The target is a bacterial DUF4268 domain-containing protein, or possibly one domain of it: MKDYAKVVIEKKGLSSLQESINIGKQVMEQKLAAYKKKIEKFEQARGMDTKTFTMLFNKGELGDNKEWIEWDHVANVANLLNRKIHDLENLKYEY

The starting binder is an antibody Fv with a heavy and a light chain: VH: QVQLVQSGSEVKKPGASVKVSCKASGYDFAKSGISWVRQAPGQGLEWMGWIHPDIGVKKYGNNLQGRVTVTTDTSTATAYMEVRSLTSDDTAVYYCARDFELDFPGFKGVWGQGTLVTVSS VL: DVVMTQSPLSLPVTLGQPASISCRSSQSLLDMFDNTRLNWFQQRPGQSPRRLIYKVSNRASGVPDRFSGSGSGTTFTLKISRVEAEDVGIYYCMQSLQFPRTFGQGTKVEIK

Modelled complex:
């Protein structure tokens, strides 16, 4: 079930809007790549997949320490960036 | 060379316990989980449990609740699995296996050679 | 627990011909990072299992490219494009989405 909104702009502004969206998407992609590298380092340092880490951490099975809190933060930001990039990829343009 | 070498076969009577060892070499033992999987004669694979040596967290299968204990000794790079209160239904080959989900470059998921445990009266 | 159901349980094949094994899960295996946590293992006669495929379609190191995996949702397939004598054995699917990890019943592949 998709819920669409429409945005109305003057035709001469469309290319500027599309360019701005593309730049924003590129910035998010660069940030996501950086966060994925951080995730990879956590996984290699501890030998645990982030999906498994997140499940155990959210259930309270790992306790609190600085490393776990940072790993969880990085995982949540990466997930958020991925969703936002997906939303921008699903934009539709009508003329 | 990444390798898991298990202790030899065992014959046990009902009600006894068995402890199978699994010695790792060729990788940093502390930074990879170990699963235990068994296979009764002519049957499929049954996941028994898992331990992460560095983090210390453990998980177990539901159908062996309370009878299985997994441990590690990081100083010898060895994982252990103990099954208590054995019955003939516990007759199986017991495998240790390096964690299945890691996929970074150079990771090698290996299984031990298996340990036959026979429970007979 | 996630129930994994394989079909067929016995698969006689002719050398050089394709083979296909089906696996169904009782729930979606999709994780929060959009990875589907479905694995395939091979157990040759008298040997320990080895991983063939992870995350539905990725071949593990050293696995020949005649093995391929596909699927989505709750339905998955392992294909062998041209069966060789060394492919005899039992094949298992396994979900690694959640604990406990659970295997399918196995599919015995043998040459007829």
């Amino acid at each position: 079930m998709k819920d669409y909104a429409k945005v109305v702009i003057e035709k001469k502004g469309l290319s500027s809007l599309q360019e701005s969206i593309n730049i924003g998407k590129q910035v998010m992609e660069q940030k996501l790549a950086a966060y994925k590298k951080k995730i990879e380092k956590f996984e290699q340092a501890r030998g645990m997949d982030t999906k498994t880490f997140t499940m155990l951490f959210n259930k309270g099975e790992l306790g609190d320490n600085k490393e776990w809190i940072e790993w969880d933060h990085v995982a949540n930001v990466a997930n958020l960036l991925n969703r936002k990039i997906h939303d921008l990829e699903n934009l539709k343009y009508e003329y | 060379q990444v390798q898991l070498v298990q202790s030899g076969s065992e014959v046990k009577k009902p009600g006894a316990s068995v402890k199978v060892s699994c010695k790792a070499s060729g990788y940093d033992f502390a930074k990879s989980g170990i699963s235990w999987v068994r296979q009764a004669p002519g049957q499929g694979l049954e996941w028994m449990g898992w331990i992460h040596p560095d983090i210390g967290v453990k998980k177990y299968g539901n159908n062996l609740q309370g009878r299985v204990t997994v441990t590690t000794d990081t100083s010898t790079a060895t994982a252990y699995m103990e099954v208590r209160s054995l019955t003939s239904d516990d007759t199986a080959v017991y495998y240790c296996a390096r964690d299945f989900e890691l996929d970074f470059p150079g990771f090698k998921g290996v299984w031990g050679q298996g340990t036959l445990v026979t429970v007979s009266s | 627990d996630v129930v994994m159901t394989q079909s067929p349980l016995s698969l006689p094949v002719t050398l050089g011909q394709p083979a296909s094994i089906s696996c169904r899960s009782s729930q979606s295996l999709l994780d929060m990072f959009d990875n589907t946590r479905l694995n395939w293992f091979q157990q040759r006669p008298g040997q320990s299992p080895r991983r063939l495929i992870y995350k539905v379609s990725n071949r593990a190191s050293g696995v020949p490219d005649r093995f391929s995996g596909s699927g989505s949702g709750t339905t998955f397939t392992l294909k062998i494009s041209r069966v060789e004598a060394e492919d005899v054995g039992i094949y298992y699917c396994m979900q690694s989405l959640q604990f406990p990890r659970t295997f399918g019943q196995g599919t015995k592949v043998e040459i007829k």

The site is mostly helical and centres on the target stretch from Q44 to L62, which includes a short loop at G47, M48 and D49. It mixes charged side chains, such as R46, D49, K51 and E61, with nonpolar ones, such as M48 and L56. Binder residues are labelled heavy or light and numbered sequentially along each chain, not by an antibody scheme.

Every structure and every verdict here comes from computation, with no affinity measured. Each candidate is made from the running best and compared with it.

The first candidate combines heavy K31D, in CDR-H1, with light D34E, in CDR-L1. The old lysine only grazes target Q44 through G47, and the old aspartate grazes target N82. Predicted binding is greatly reduced, and the model finds no reliable pose. Such faint contacts do not explain the loss, and neither swap can be singled out.

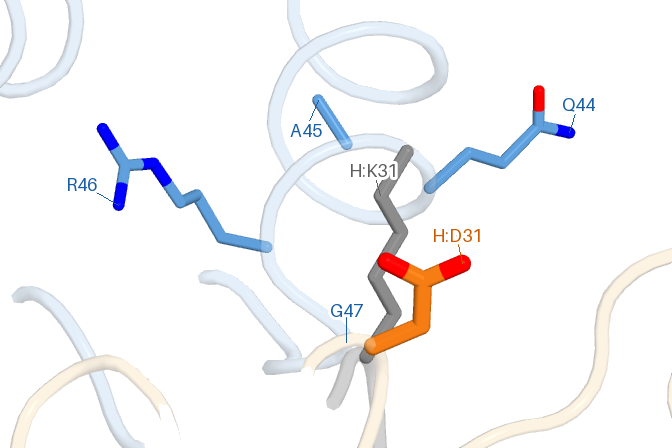
Heavy K31D beside target Q44, A45, R46 and G47, with the old side chain gray, the new one orange and target residues blue. Each close-up shows one of several predicted models, with close polar atoms joined by dashes; the text follows the consensus of the predictions, so the two can differ.

Next come heavy K31Y, H52Y and V57F. Heavy K31 lies at the rim, while in CDR-H2, heavy H52 hydrogen-bonds to the backbone of target R46 and G47 and rests on M48, and heavy V57 sits against target L56 and L62. The set is predicted to destabilize the complex severely. No dependable pose emerges. Enlarging all these side chains at once may crowd the interface, though any one of them might be tolerated.

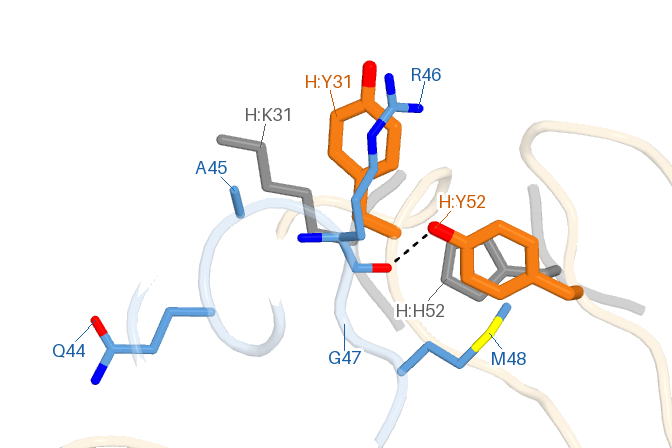
Heavy H52Y and K31Y with target Q44, A45, R46, G47 and M48.

Heavy D54G is tried with light F33N and F99K. Heavy D54 in CDR-H2 forms a salt bridge with target R46, light F33 in CDR-L1 leans on target T50 and K51, and light F99 in CDR-L3 covers target T52. By the model, this candidate is far less likely to bind, and it cannot be placed with confidence. Giving up an ion pair together with aromatic packing plausibly removes too much.

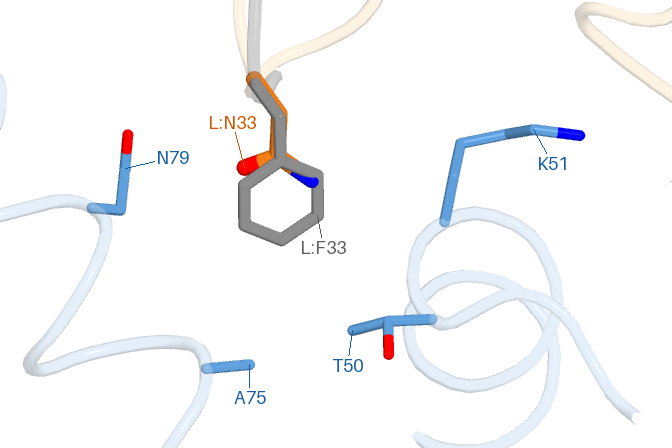
Light F33N, laid onto the earlier pose, with target T50, K51, A75 and N79.

In light CDR-L3, S96D is paired with R101W. The serine makes a backbone hydrogen bond to target K51, and the arginine holds its positive charge near that same lysine. The pair is predicted to impair binding. The antibody docks differently, with light D96 making no lasting contact and light W101 lying against target K66. Charges that look better matched on paper need not preserve the pose.

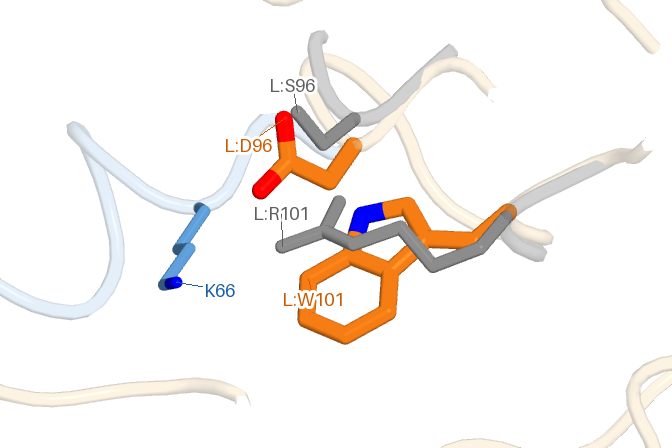
Light R101W and S96D near target K66, with the old binder laid onto the new pose.

The following candidate carries heavy S32A, heavy H52Y and light F33K. Heavy S32 in CDR-H1 brushes target G47, heavy H52 bonds to the target backbone at R46 and G47, and light F33 contacts target T50 and K51. The combination is predicted to be strongly deleterious, leaving no trustworthy pose. One suspect is the new lysine, which would put positive charge near target K51 in place of a nonpolar ring.

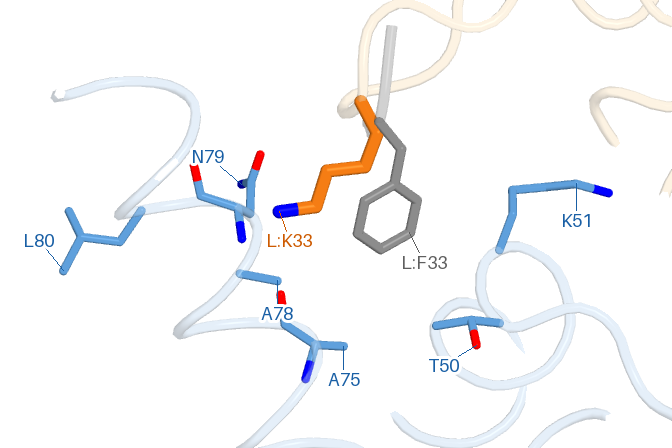
Light F33K, laid onto the earlier pose, with target T50, K51, A75, A78, N79 and L80.

Light M32H and R37W both lie in CDR-L1. The methionine touches target T54. The arginine has a mixed role, pairing with target D49 while lying against the like-charged K51. Predicted binding is sharply reduced, and the pose becomes uncertain. Tryptophan may be too bulky here, but the histidine could also be responsible.

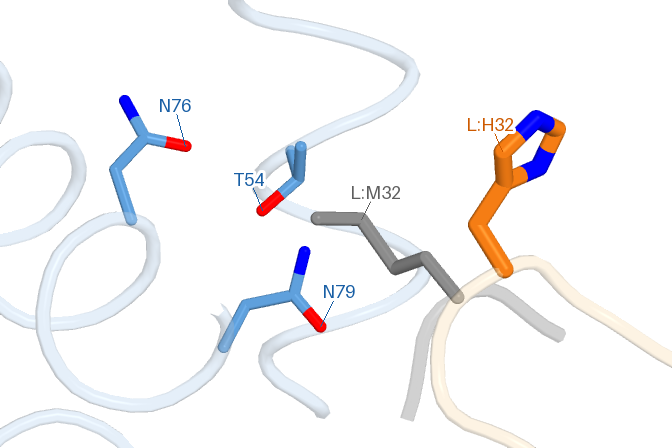
Light M32H, laid onto the earlier pose, with target T54, N76 and N79.

Heavy F104L, in CDR-H3, comes with light R37H. The phenylalanine rests on target Q44, and the arginine sits between target D49 and K51. These swaps are predicted to impair binding severely, and the model settles on no clear arrangement. Both side chains shrink, so lost packing on either chain is a possible cause.

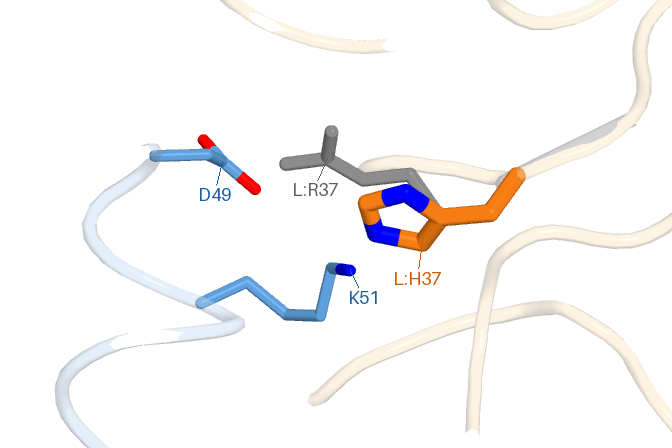
Light R37H, laid onto the earlier pose, with target D49 and K51.

Light L97W is a single swap in CDR-L3, where the leucine only skims target K51 and M55. It is predicted to be neutral. The tryptophan packs against target K51 and its backbone hydrogen-bonds to it, yet these additions bring no clear benefit. The position seems to have room for bulk without needing it, and the starting design remains the running best.

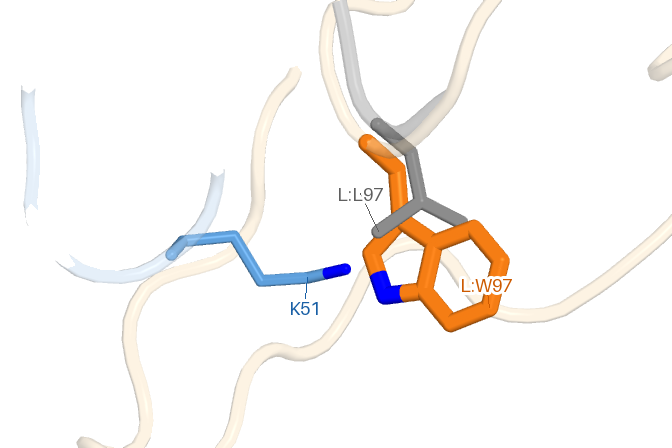
Light L97W beside target K51.

Heavy V57Y and light R37N change, respectively, the valine against target L56 and L62 and the arginine that pairs with target D49. The model makes this candidate much less likely to bind and offers no convincing pose. As with phenylalanine earlier, a ring at heavy 57 may not fit, although neither ring is tested alone.

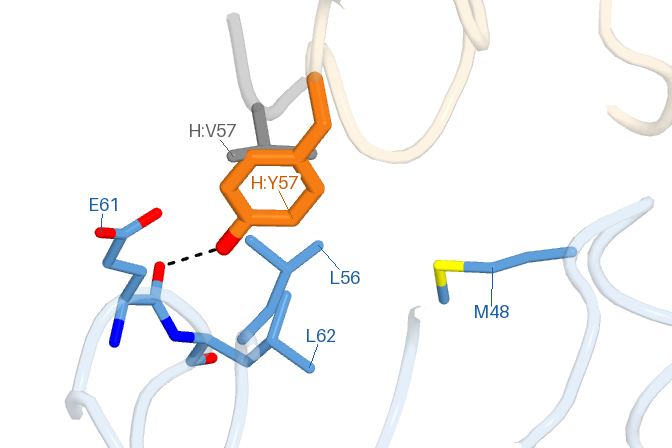
Heavy V57Y with target M48, L56, E61 and L62.

Another candidate joins heavy D54T to light R37Q and R101Y. The old residues supply the salt bridges to target R46 and D49 and, for both arginines, positive charge near target K51. The changes are predicted to destabilize the complex greatly, with no reliable docking. Losing both ion pairs together may outweigh any relief of repulsion.

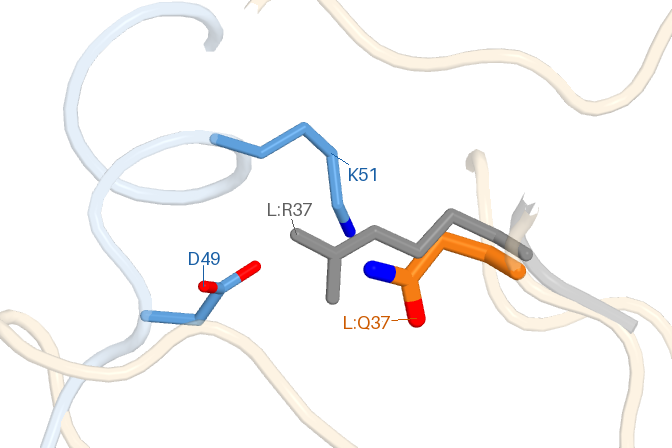
Light R37Q, laid onto the earlier pose, with target D49 and K51.

Heavy E101N, in CDR-H3, is combined with light R37Y. The glutamate lies against target D49, acid against acid, while the arginine pairs with D49 and presses on target K51. Predicted binding is improved, and both swaps enter the running best.

Heavy N101 now hydrogen-bonds to target D49, and light Y37 keeps the packing on target K51 without the positive charge. The likely logic is that neutral side chains ease repulsion on both sides, making the salt bridge dispensable, though the credit cannot be divided. Light R101 also moves away from target K51. Against this, heavy D99 comes close to target D49, heavy L102 loses touch with D49, and light S96 gives up its bond to K51.

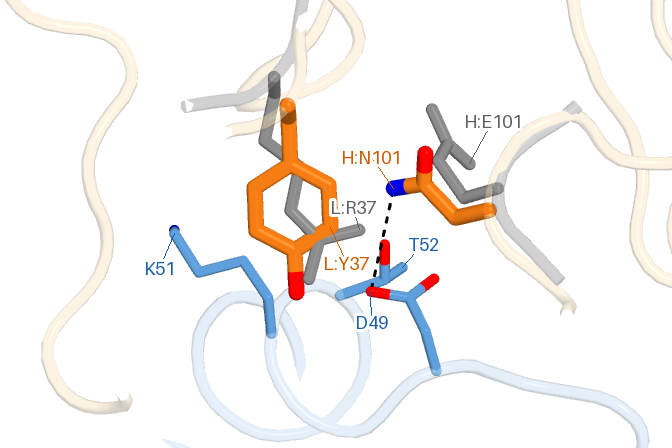
Heavy E101N and light R37Y with target D49, K51 and T52.

On this background, heavy G33A is tried with light D31Q and M32L. The CDR-H1 glycine grazes target G47, light D31 contacts target K51, and light M32 now rests on target N79. Predicted binding is essentially unchanged, so the swaps are not kept. The new residues keep much the same partners, and light L32 adds a backbone hydrogen bond to target N82. Light D34, however, loses the bond it has to N82 in the running best, so gains and losses may cancel.

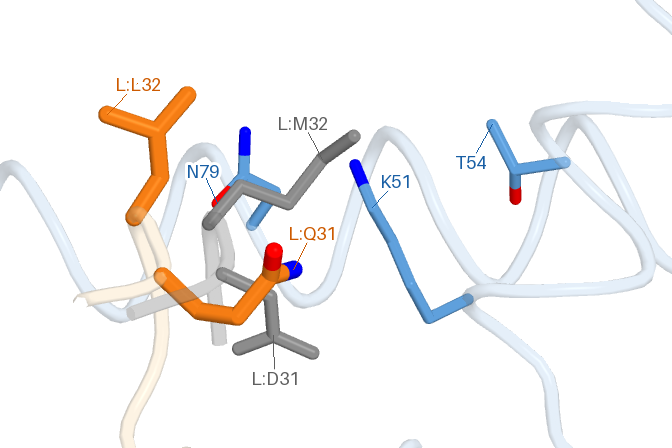
Light M32L and D31Q with target K51, T54 and N79.

Heavy G33L and D54E lengthen the residue beside target G47 and the one paired with target R46. Together they are predicted to be highly deleterious. The antibody shifts to another pose, where heavy L33 and E54 merely brush target I69 and H73. Leucine may be too large beside the target loop, or glutamate may have the wrong reach for the salt bridge despite keeping the charge.

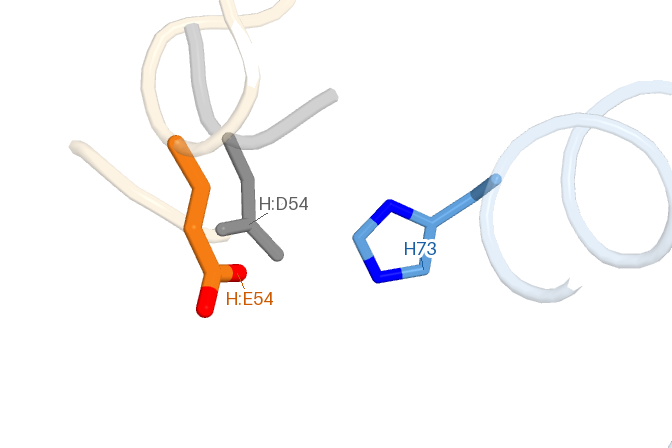
Heavy D54E near target H73, with the old binder laid onto the new pose.

Light D31E and M32Y revisit the residues touching target K51 and N79. The candidate is about as likely to bind as the running best, by the model, and is set aside. Neither new side chain holds a steady contact, while heavy W50 picks up target L56 and light F33 reaches target I39. These two CDR-L1 positions therefore appear to contribute little that cannot be made up elsewhere.

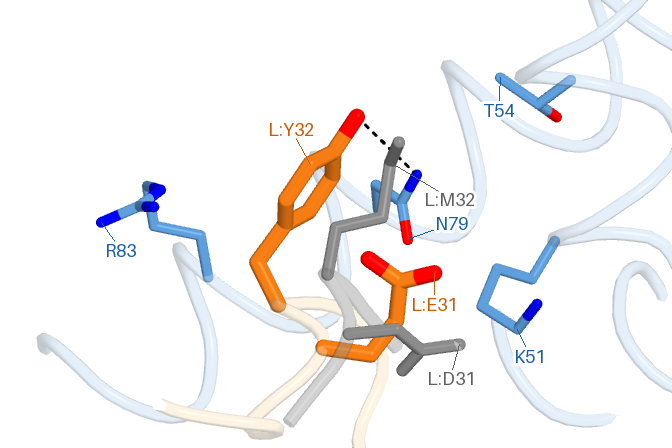
Light M32Y and D31E with target K51, T54, N79 and R83.

Heavy G33A and F104Y are next combined with light Y37H, at positions facing target G47, Q44 and K51, respectively. The set is predicted to impair binding. Each new residue keeps its predecessor's partner, and the only contact lost is between light F33 and target N79, so the contacts explain little. Histidine may cover the lysine less well than tyrosine, or the added hydroxyl at heavy 104 may be unwelcome.

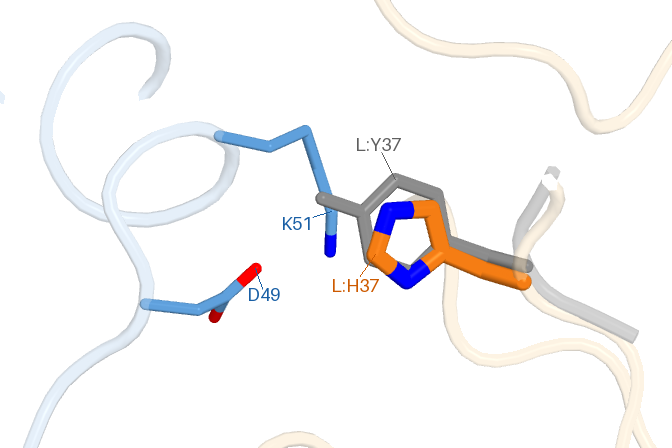
Light Y37H with target D49 and K51.

Heavy G33A and H52Y now come with light F33L. The glycine lies near target G47, the histidine bonds to the target backbone at R46 and G47 and touches M48, and the phenylalanine contacts target T50, A75 and N79. This combination is predicted to stabilize the complex and becomes the running best.

Heavy A33 still only grazes target G47. Heavy Y52 keeps the bond to the R46 backbone and the contact with M48, and also packs against R46 itself. Light L33 settles on target A78 and N79. Nearby, heavy W50 trades target M48 for T52 and L56. A broader ring along the arginine and a compact nonpolar group on the helix may both help, but no swap is isolated. Heavy H52Y also appears in earlier candidates that fare badly, which shows why a group's result cannot be assigned to each member.

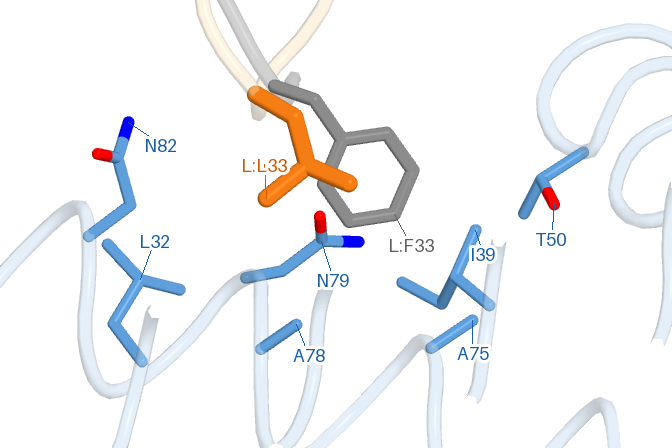
Light F33L with target L32, I39, T50, A75, A78, N79 and N82.

Heavy K58T alters a CDR-H2 lysine that has no steady contact with the target. Predicted binding is drastically reduced, and no credible pose remains. Direct contacts cannot account for this. The swap may disturb the loop that presents heavy V57 and K59 to the target, but that is conjecture.

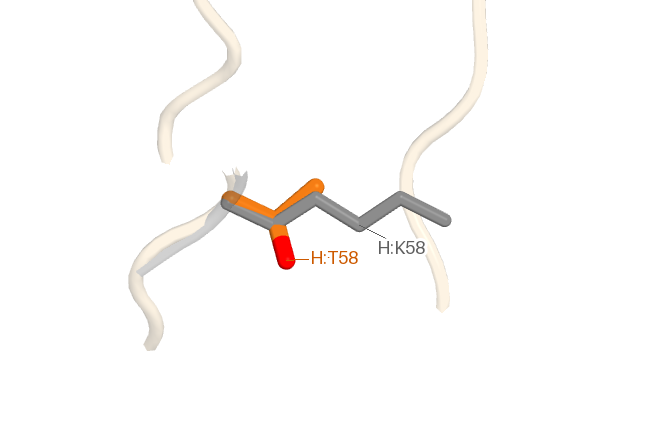
Heavy K58T, laid onto the earlier pose, with no target residue close enough to be drawn.

Light R101Y is tested alone, replacing an arginine that in the running best hydrogen-bonds to target T52. The swap is predicted to be beneficial and is carried forward. The tyrosine scarcely touches T52, but the backbones of light S96 and L97 gain hydrogen bonds to target K51. Removing positive charge plausibly lets that lysine settle against CDR-L3. The earlier losses with tryptophan or tyrosine here involve other swaps and a different background.

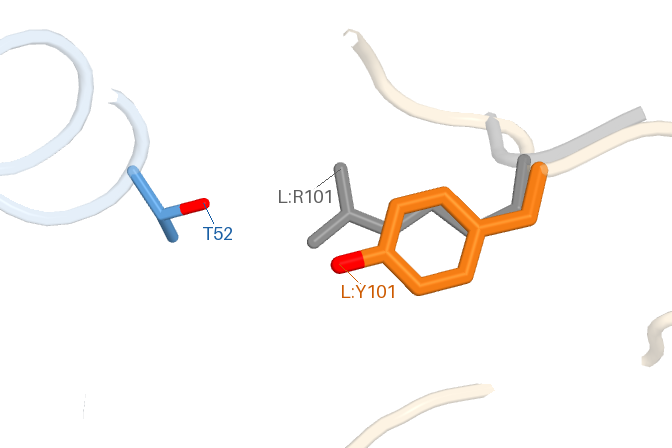
Light R101Y beside target T52.

That candidate is the best overall. It carries heavy G33A, H52Y and E101N and light F33L, R37Y and R101Y, has a confidently modelled interface, and is predicted to bind far better than the start.

Its sequence is: VH: QVQLVQSGSEVKKPGASVKVSCKASGYDFAKSAISWVRQAPGQGLEWMGWIYPDIGVKKYGNNLQGRVTVTTDTSTATAYMEVRSLTSDDTAVYYCARDFNLDFPGFKGVWGQGTLVTVSS VL: DVVMTQSPLSLPVTLGQPASISCRSSQSLLDMLDNTYLNWFQQRPGQSPRRLIYKVSNRASGVPDRFSGSGSGTTFTLKISRVEAEDVGIYYCMQSLQFPYTFGQGTKVEIK

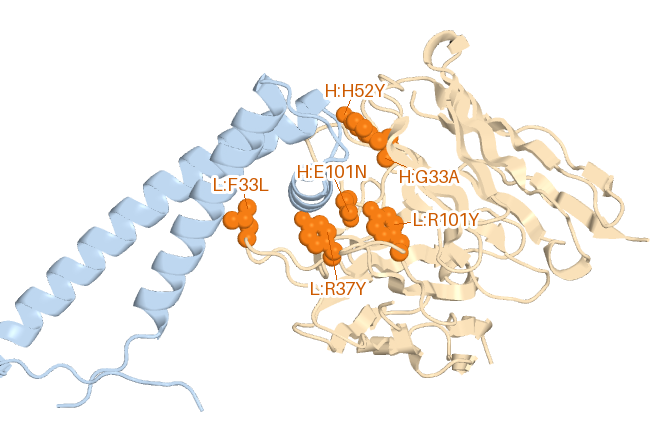
The whole final complex, with the target pale blue, the binder pale orange and side chains that differ from the start shown as orange spheres.

The predictions favor a binder that grips the target stretch from R46 to T52 with few competing charges. On the heavy chain, this means aspartate at 54 to pair with target R46, tyrosine at 52 to lie over R46 and M48, and a neutral hydrogen-bonding asparagine at 101 facing D49. Heavy W50, I55, V57, L102 and F104 supply nonpolar packing, and heavy K59 pairs with target E61. On the light chain, the model favors tyrosines at 37 and 101, which leave target K51 free to meet the backbone at 96 and 97. Light L33 provides nonpolar contact near target A78 and N79, D34 bonds to target N82 and H86, and F99 covers target T52 and M55. Light 31 and 32 tolerate some variation, as does the side chain at light 97.

The clearest things to avoid, by these predictions, are threonine in place of heavy K58 and arginine at light 101. Replacing heavy D54, K31 or F104, placing rings at heavy 57 or leucine at heavy 33, making light 33 polar, and putting tryptophan, histidine or an amide at light 37 also accompany predicted losses, but only in combinations, so those cautions are less certain.